# Side-chain requirements for an antibody Fv against a GntR family regulator

A surface that mixes charged side chains, small hydrophobic groups and exposed backbone poses a chemical problem: a binder must fit it closely while compensating polar groups for the water they lose. The site examined here, on a GntR family transcriptional regulator from Micromonosporaceae, spread such a mixture over helices, a strand and loops.

Target sequence: MDELIKDLLRRIEVGEFQPGSQIPSTQELSDHYDVSVSTIHRAVAKLRGQGVLVGRPGRGVFVAESTRR

Starting Fv: VH: EVQLVQSGAEVKKPGASVKVSCKASGYTFTKNAFHWVRQAPGQGLEWIGYIGPRLDTRTYRRKFQGRVTMTADTSTSTVYMELSSLRSEDTAVYYCARPYGDRLGFAYWGQGTLVTVSS VL: DVQVTQSPSSLSASVGDRVTITCRSSQSLQYADGIYLLSWYLHKPGKAPQLLIYEANKLQSGVPDRFSGSGSGTDFTLTISSLQPEDFATYYCQQSQYNPWTFGQGTKVEIK

Predicted starting complex, target first:
Amino acid sequence: MDELIKDLLRRIEVGEFQPGSQIPSTQELSDHYDVSVSTIHRAVAKLRGQGVLVGRPGRGVFVAESTRR
Amino acid sequence: EVQLVQSGAEVKKPGASVKVSCKASGYTFTKNAFHWVRQAPGQGLEWIGYIGPRLDTRTYRRKFQGRVTMTADTSTSTVYMELSSLRSEDTAVYYCARPYGDRLGFAYWGQGTLVTVSS
Amino acid sequence: DVQVTQSPSSLSASVGDRVTITCRSSQSLQYADGIYLLSWYLHKPGKAPQLLIYEANKLQSGVPDRFSGSGSGTDFTLTISSLQPEDFATYYCQQSQYNPWTFGQGTKVEIK
């Protein structure tokens, strides 16, 4: 869990997923990290609680907007 | 343990700005976003937006875009909400609030800050 | 924006009564299988709101078990099994599945 969150944060920080862009689906992340869909849901919820990720109606999960460049 | 302590009440005239602070203690400051919620007299709770200190992320409700600015100071574990171009309708109690862990309900709330806008 | 609408807007009750408040969302609040991002709060004048229920049916730590939440999809219920004097307050539901996060309009529970 902590290593998954750390790595996903790193990918966001280095710009693999830009502010305002959609992250890969729950299934795609499950396959990439070789963990359960349930584990991905919990990791994403933690990052939503940190204000890093947001949900949009009918659109999935997005990187939150940032004032940093 | 976890506490959110807000700055004191403010009285402002229309057209002015107000900046409310929320000091966090008892945990790592970057572990959760800080949300702002207000309640005008006789009205319900209204979500304003949040600041996520981890990656300096922000989301504001559309009606507040252009009038609200949220900032964070990690050295003092304090977040700020500034609301400009104040109107009488902005008279409210302003709360900071945050979720806990992977739970997205607001488990922790500041004590509230009354902002009164009167001519 | 996703709207959540409470019913009733107010009610009168006596100590010991069973109280039921409903919350309806304009869209499903399903986050994952069996998980719905709907919270319930108690709010008294001069105090900060208090989280009662998170994820539709989970009791927040330190909240008495006379409070319970139920529902799924778009329809949710807060139940107080036996109303106590400290429970006279305004109750809010709130969705956190979609930005912007939105509160219901409130349900005022008054002493009869």

All structures and outcomes were computed, and rest on predicted interface quality without experimental support. Numbering is sequential along each chain and follows no antibody scheme. Binder residues are labelled heavy or light; all others are the target's. Each mutant was made from, and compared with, the best design so far, and only improvements were carried forward.

## 1. Light Q97L

The light Q97L mutant was predicted to bind about as well as the starting design. Leucine kept the backbone hydrogen bond to target R48 but gave up the one from glutamine's side chain, which suggested that the amide added little.

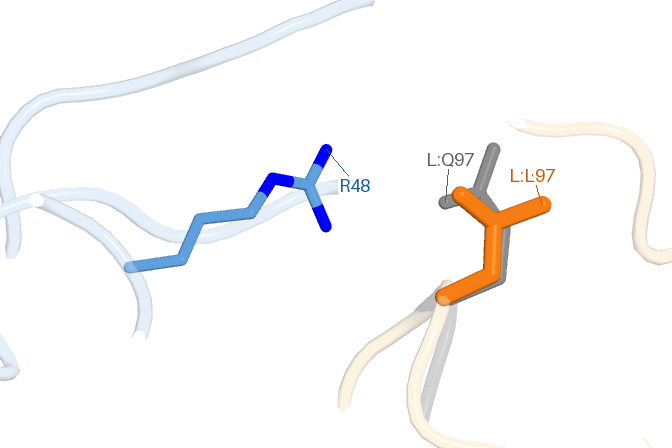
Light Q97L beside target R48, with the old side chain gray, the new one orange and target residues blue. Each close-up shows one of several predicted models, with close polar atoms joined by dashes; only those that persist from model to model count as bonds in the text.

## 2. Heavy T59L

The heavy T59L mutant bound better in the prediction and was carried forward. Both side chains only grazed target V54, although light N99 gained a hydrogen bond to the G55 backbone. The contacts at the substituted position did not explain the gain.

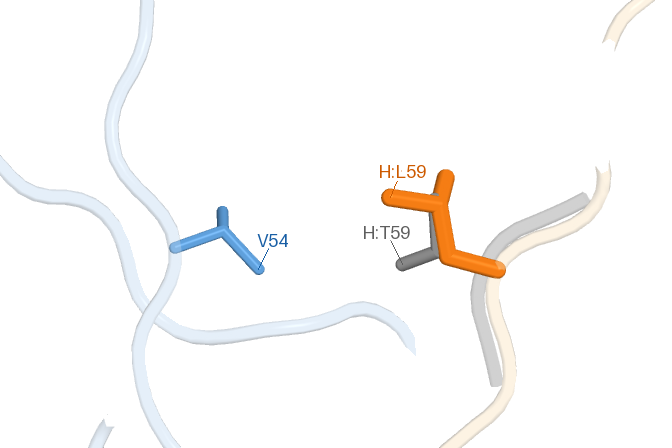
Heavy T59L beside target V54.

## 3. Heavy Y50W and light Y31R

With heavy Y50W and light Y31R, the modelled grip was far worse, and no reliable pose emerged. The heavy tyrosine had lain against target G51 and V54, the light one against H41, A45 and R48, and both had hydrogen-bonded to backbone. A bulkier ring or a positive charge near R48 could have been responsible, but neither was tested alone.

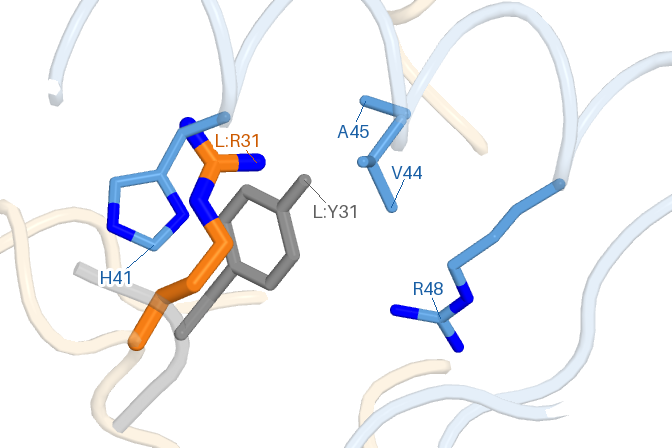
Light Y31R with target H41, V44, A45 and R48.

## 4. Heavy K31A

Predicted affinity improved after heavy K31A, and the substitution was kept. The lysine's backbone had hydrogen-bonded to target Q50, which alanine merely brushed, and heavy R58 lost bonds to E65 and T67. These losses did not account for the improvement; shedding a flexible cation near a basic surface may have helped.

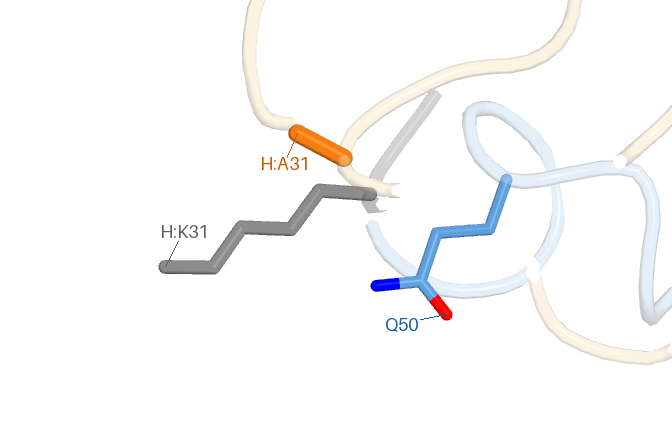
Heavy K31A beside target Q50.

## 5. Light L37W

Light L37W made little difference to computed complex formation. Leucine had scarcely reached target R48, whereas tryptophan rested on A45. However, light Y31 lost its hold on A45 and its packing against R48, so the larger ring seemed to trade one set of contacts for another.

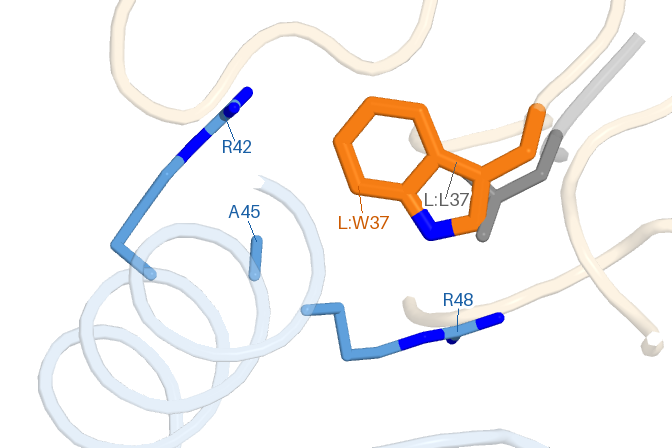
Light L37W with target R42, A45 and R48.

## 6. Light W101L

Light W101L appeared neutral for predicted binding. Neither residue made a persistent contact with the target, which probably explained why the large aromatic ring could be spared.

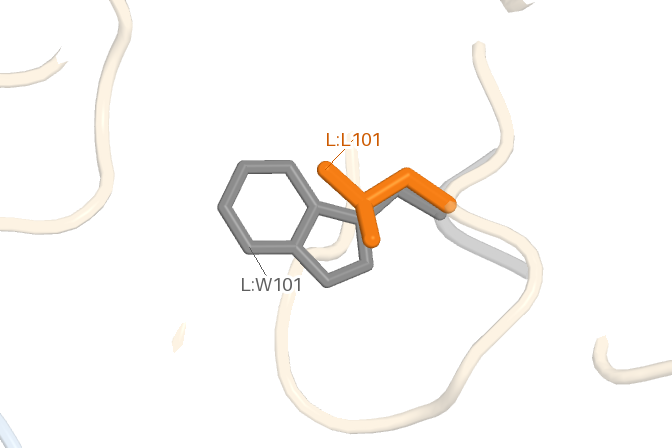
Light W101L, with no target residue close enough to draw.

## 7. Heavy L55H

The heavy L55H mutant was a weaker predicted binder than the best design so far. Histidine kept leucine's contacts with target L9, E13 and V52 and added a hydrogen bond to E13, while heavy R54 lost its packing on V52. A polar ring apparently suited this largely hydrophobic patch less well, despite the new bond.

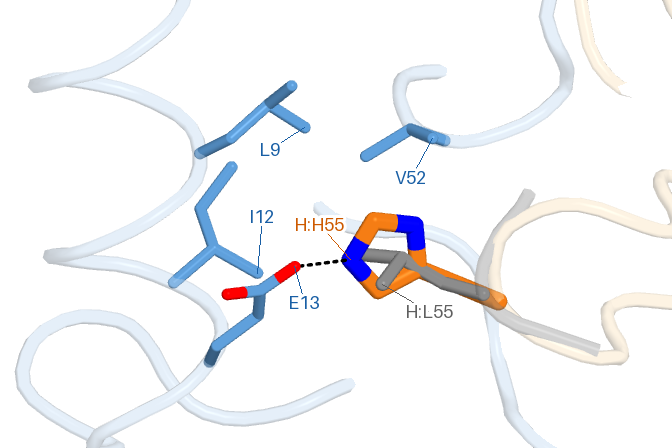
Heavy L55H with target L9, I12, E13 and V52.

## 8. Heavy D102G and heavy L104Y

The mutant carrying heavy D102G and L104Y was expected to bind far worse. Glycine surrendered aspartate's salt bridge to target R42 and its packing against A45 and K46. Tyrosine retained leucine's contact with R48, and also packed against A45 and bonded to its backbone. The lost acid plausibly outweighed these additions, although this pair could not separate the effects.

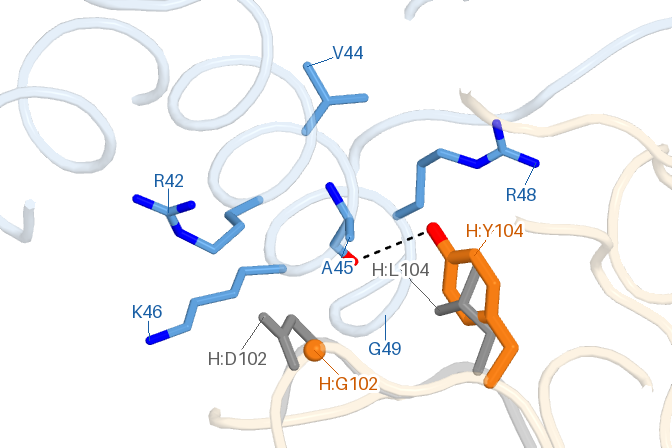
Heavy D102G and L104Y with target R42, A45, K46 and R48.

## 9. Heavy A33V

With heavy A33V, the Fv was predicted to hold the target far less well and could not be placed with confidence. Alanine had formed a backbone-to-backbone hydrogen bond with target G49. So close an approach of the main chains probably left little room for a branched side chain.

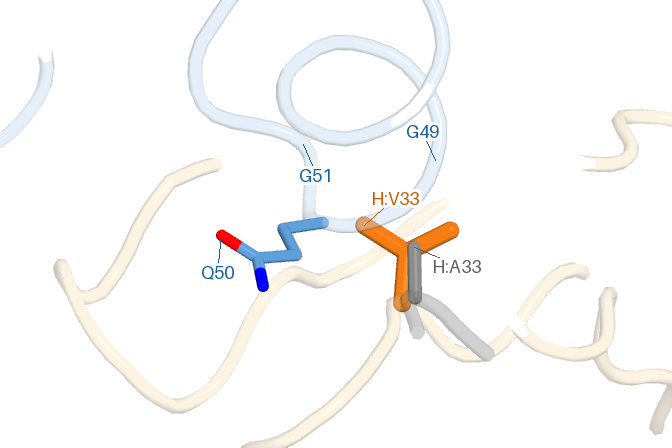
Heavy A33V with target G49, Q50 and G51.

## 10. Light N99K

Computed affinity fell after light N99K. Lysine preserved the packing on target V54 and the main-chain bond to G55, but lost asparagine's side-chain bond to that glycine. It also lay against R56, where repulsion between positive charges may have added to the cost.

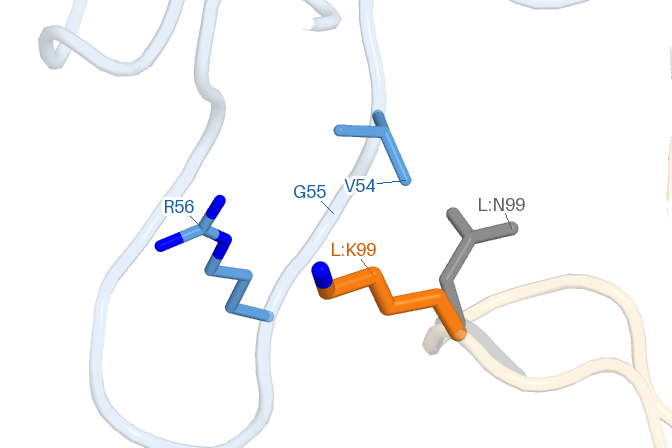
Light N99K with target V54, G55 and R56.

## 11. Heavy A33T and light Q97W

Heavy A33T with light Q97W brought a large loss in modelled binding. Threonine kept the main-chain bond to target G49, added a side-chain bond there and touched Q50. Tryptophan exchanged glutamine's side-chain bond to R48 for packing on R48, G55 and V61. Meanwhile, heavy Y50 lost its bond to G51, and light Y31 its packing on R48. Either enlarged residue might have displaced these neighbours.

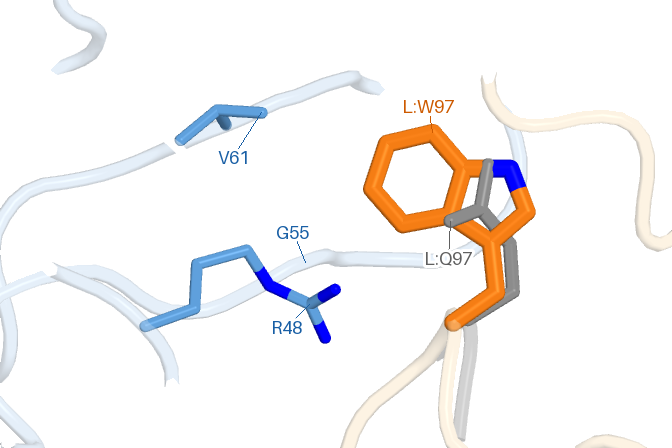
Light Q97W with target R48, G55 and V61.

## 12. Heavy D102A

Heavy D102A appeared to compromise predicted binding severely. Alanine still lay against target A45 and K46 but could not form the salt bridge to R42. This single substitution pointed to the carboxylate as the important feature, consistent with the earlier mutant carrying glycine here.

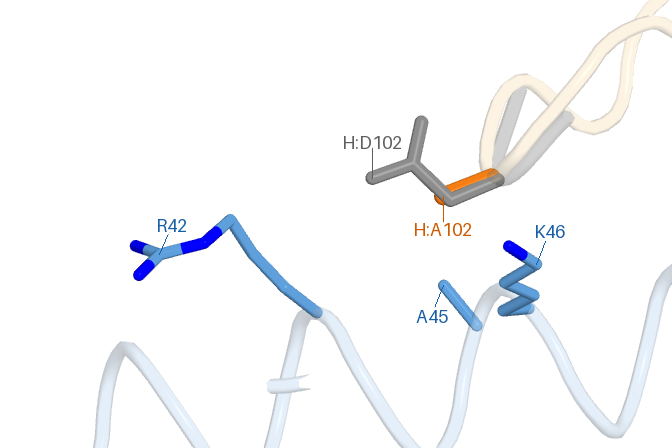
Heavy D102A with target R42, A45 and K46.

## 13. Heavy A33P

The heavy A33P mutant was a far weaker predicted binder than the best design so far, and gave no trustworthy pose. Proline's ring adds bulk and constrains the backbone where alanine had bonded to target G49. Together with the valine and threonine mutants, it suggested a position intolerant of larger residues.

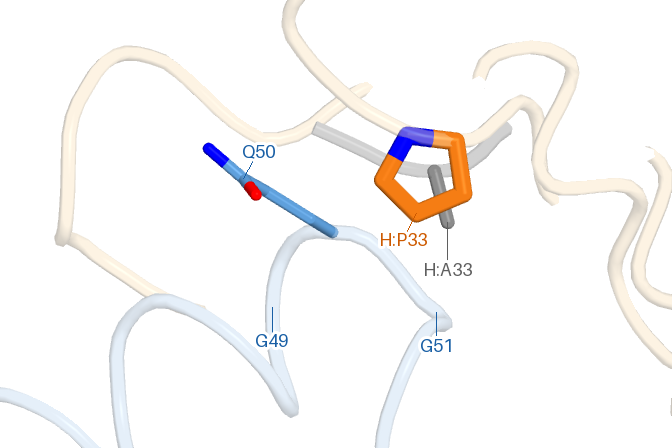
Heavy A33P with target G49, Q50 and G51.

## 14. Heavy L55M

The heavy L55M mutant bound about equally well in the model. Methionine kept the contacts with target E13 and V52 and reached I12 in place of L9. Set beside histidine, this implied that nonpolar character mattered more than exact shape.

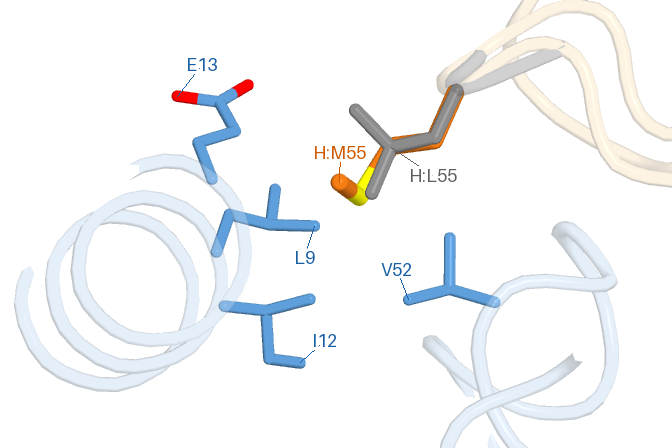
Heavy L55M with target L9, I12, E13 and V52.

## 15. Heavy T57I and light Y31F

With heavy T57I and light Y31F, the predicted grip improved, and both were carried forward. Isoleucine lost threonine's bond to the target G51 backbone and only skimmed G51, A64 and S66. Phenylalanine gave up tyrosine's bonds to H41 and A45, but added V44 to its packing on H41, A45 and R48. Elsewhere, the backbone of heavy R58 gained bonds to S66 and T67, and that of heavy Y60 to T67. The benefit could have come from either substitution or from this rearrangement.

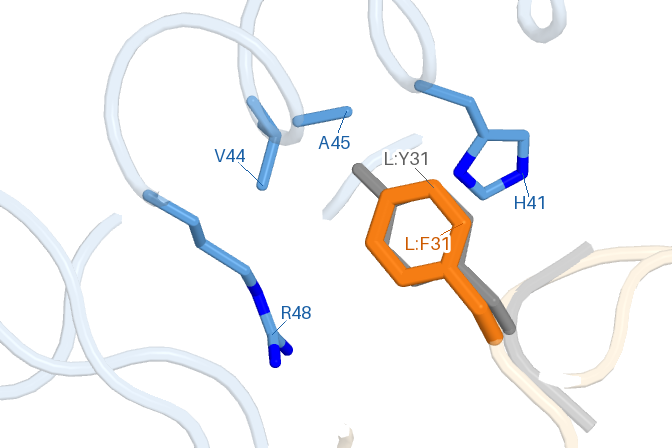
Light Y31F with target H41, V44, A45 and R48.

## 16. Heavy I57L and heavy G101A

Expected affinity was reduced after heavy I57L and G101A. Leucine settled against target V52 in place of isoleucine's glancing contacts, while alanine lost glycine's faint contact with K46. Heavy Q65 also lost a bond to the R68 backbone. Altered loop geometry was a possible cause, attributable to neither substitution alone.

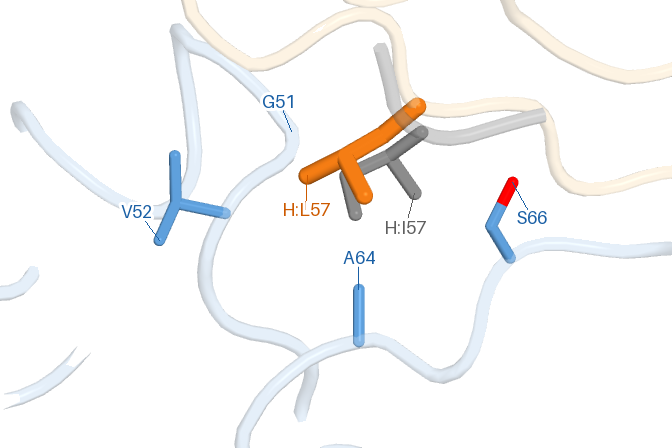
Heavy I57L with target G51, V52, A64 and S66.

## 17. Heavy T30I and heavy I57N

Heavy T30I with I57N produced a loss in computed binding. The former removed a marginal contact with target Q50; the latter restored a hydrogen bond to the G51 backbone and packed against S66. Heavy R58 gained a bond to T67, but heavy Y60 and heavy Q65 lost theirs to T67 and R68. Those losses may have mattered, though the substitutions were not separated.

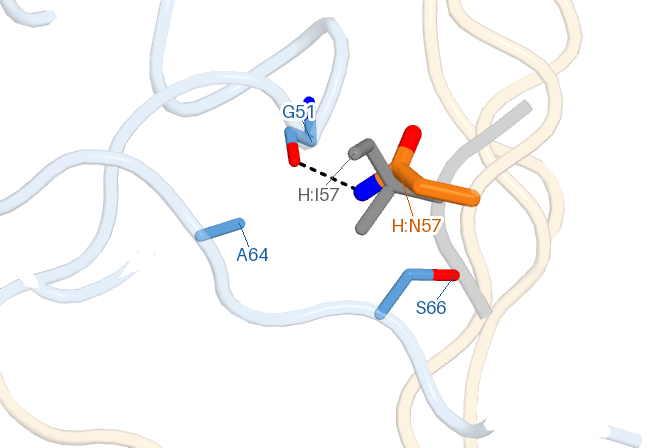
Heavy I57N with target G51, A64 and S66.

## 18. Heavy G52R

Heavy G52R appeared to weaken predicted binding greatly, leaving no dependable model of the complex. Glycine had only just touched target Q50. Arginine probably could not fit there, or distorted the CDR-H2 loop.

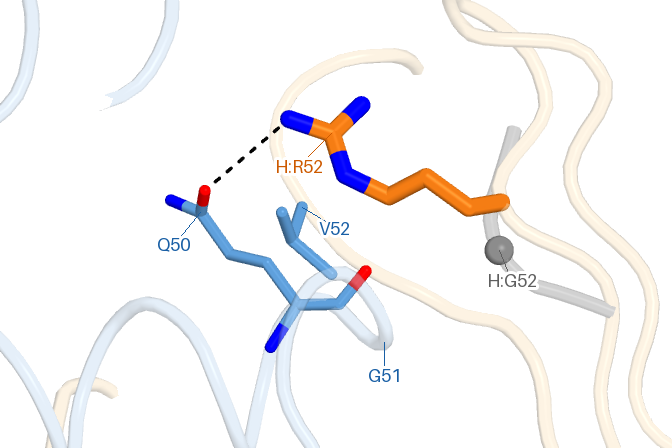
Heavy G52R with target Q50, V52 and G51.

## The resulting design and the preferences of the site

The best design overall combined heavy K31A, T57I and T59L with light Y31F. It was predicted to bind far better than the starting Fv, with a confidently modelled interface.

Final sequence: VH: EVQLVQSGAEVKKPGASVKVSCKASGYTFTANAFHWVRQAPGQGLEWIGYIGPRLDIRLYRRKFQGRVTMTADTSTSTVYMELSSLRSEDTAVYYCARPYGDRLGFAYWGQGTLVTVSS VL: DVQVTQSPSSLSASVGDRVTITCRSSQSLQFADGIYLLSWYLHKPGKAPQLLIYEANKLQSGVPDRFSGSGSGTDFTLTISSLQPEDFATYYCQQSQYNPWTFGQGTKVEIK

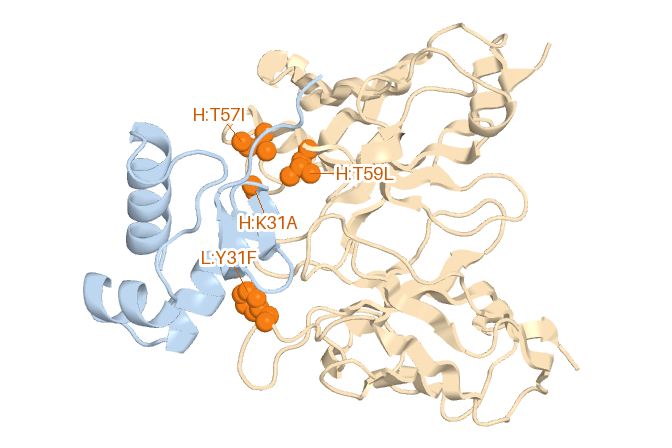
The final complex, with the target pale blue, the binder pale orange and side chains that differ from the start as orange spheres.

The predictions favored close backbone pairing, with heavy A33 meeting target G49, light N99 meeting G55 and heavy R58 meeting T67. Around these, they favored small residues at heavy 33 and 52, a nonpolar side chain at heavy 55, and asparagine over lysine at light 99. Aspartate was strongly preferred at heavy 102, facing R42 and K46, although the final model showed packing there without the salt bridge.

With less certainty, because they were varied only in pairs, the predictions supported tyrosine at heavy 50, isoleucine at heavy 57 and phenylalanine at light 31. The changes to avoid were added bulk beside target G49 to G51, a polar ring on the V52 patch, removal of the acid facing R42, and positive charge next to the target's arginines.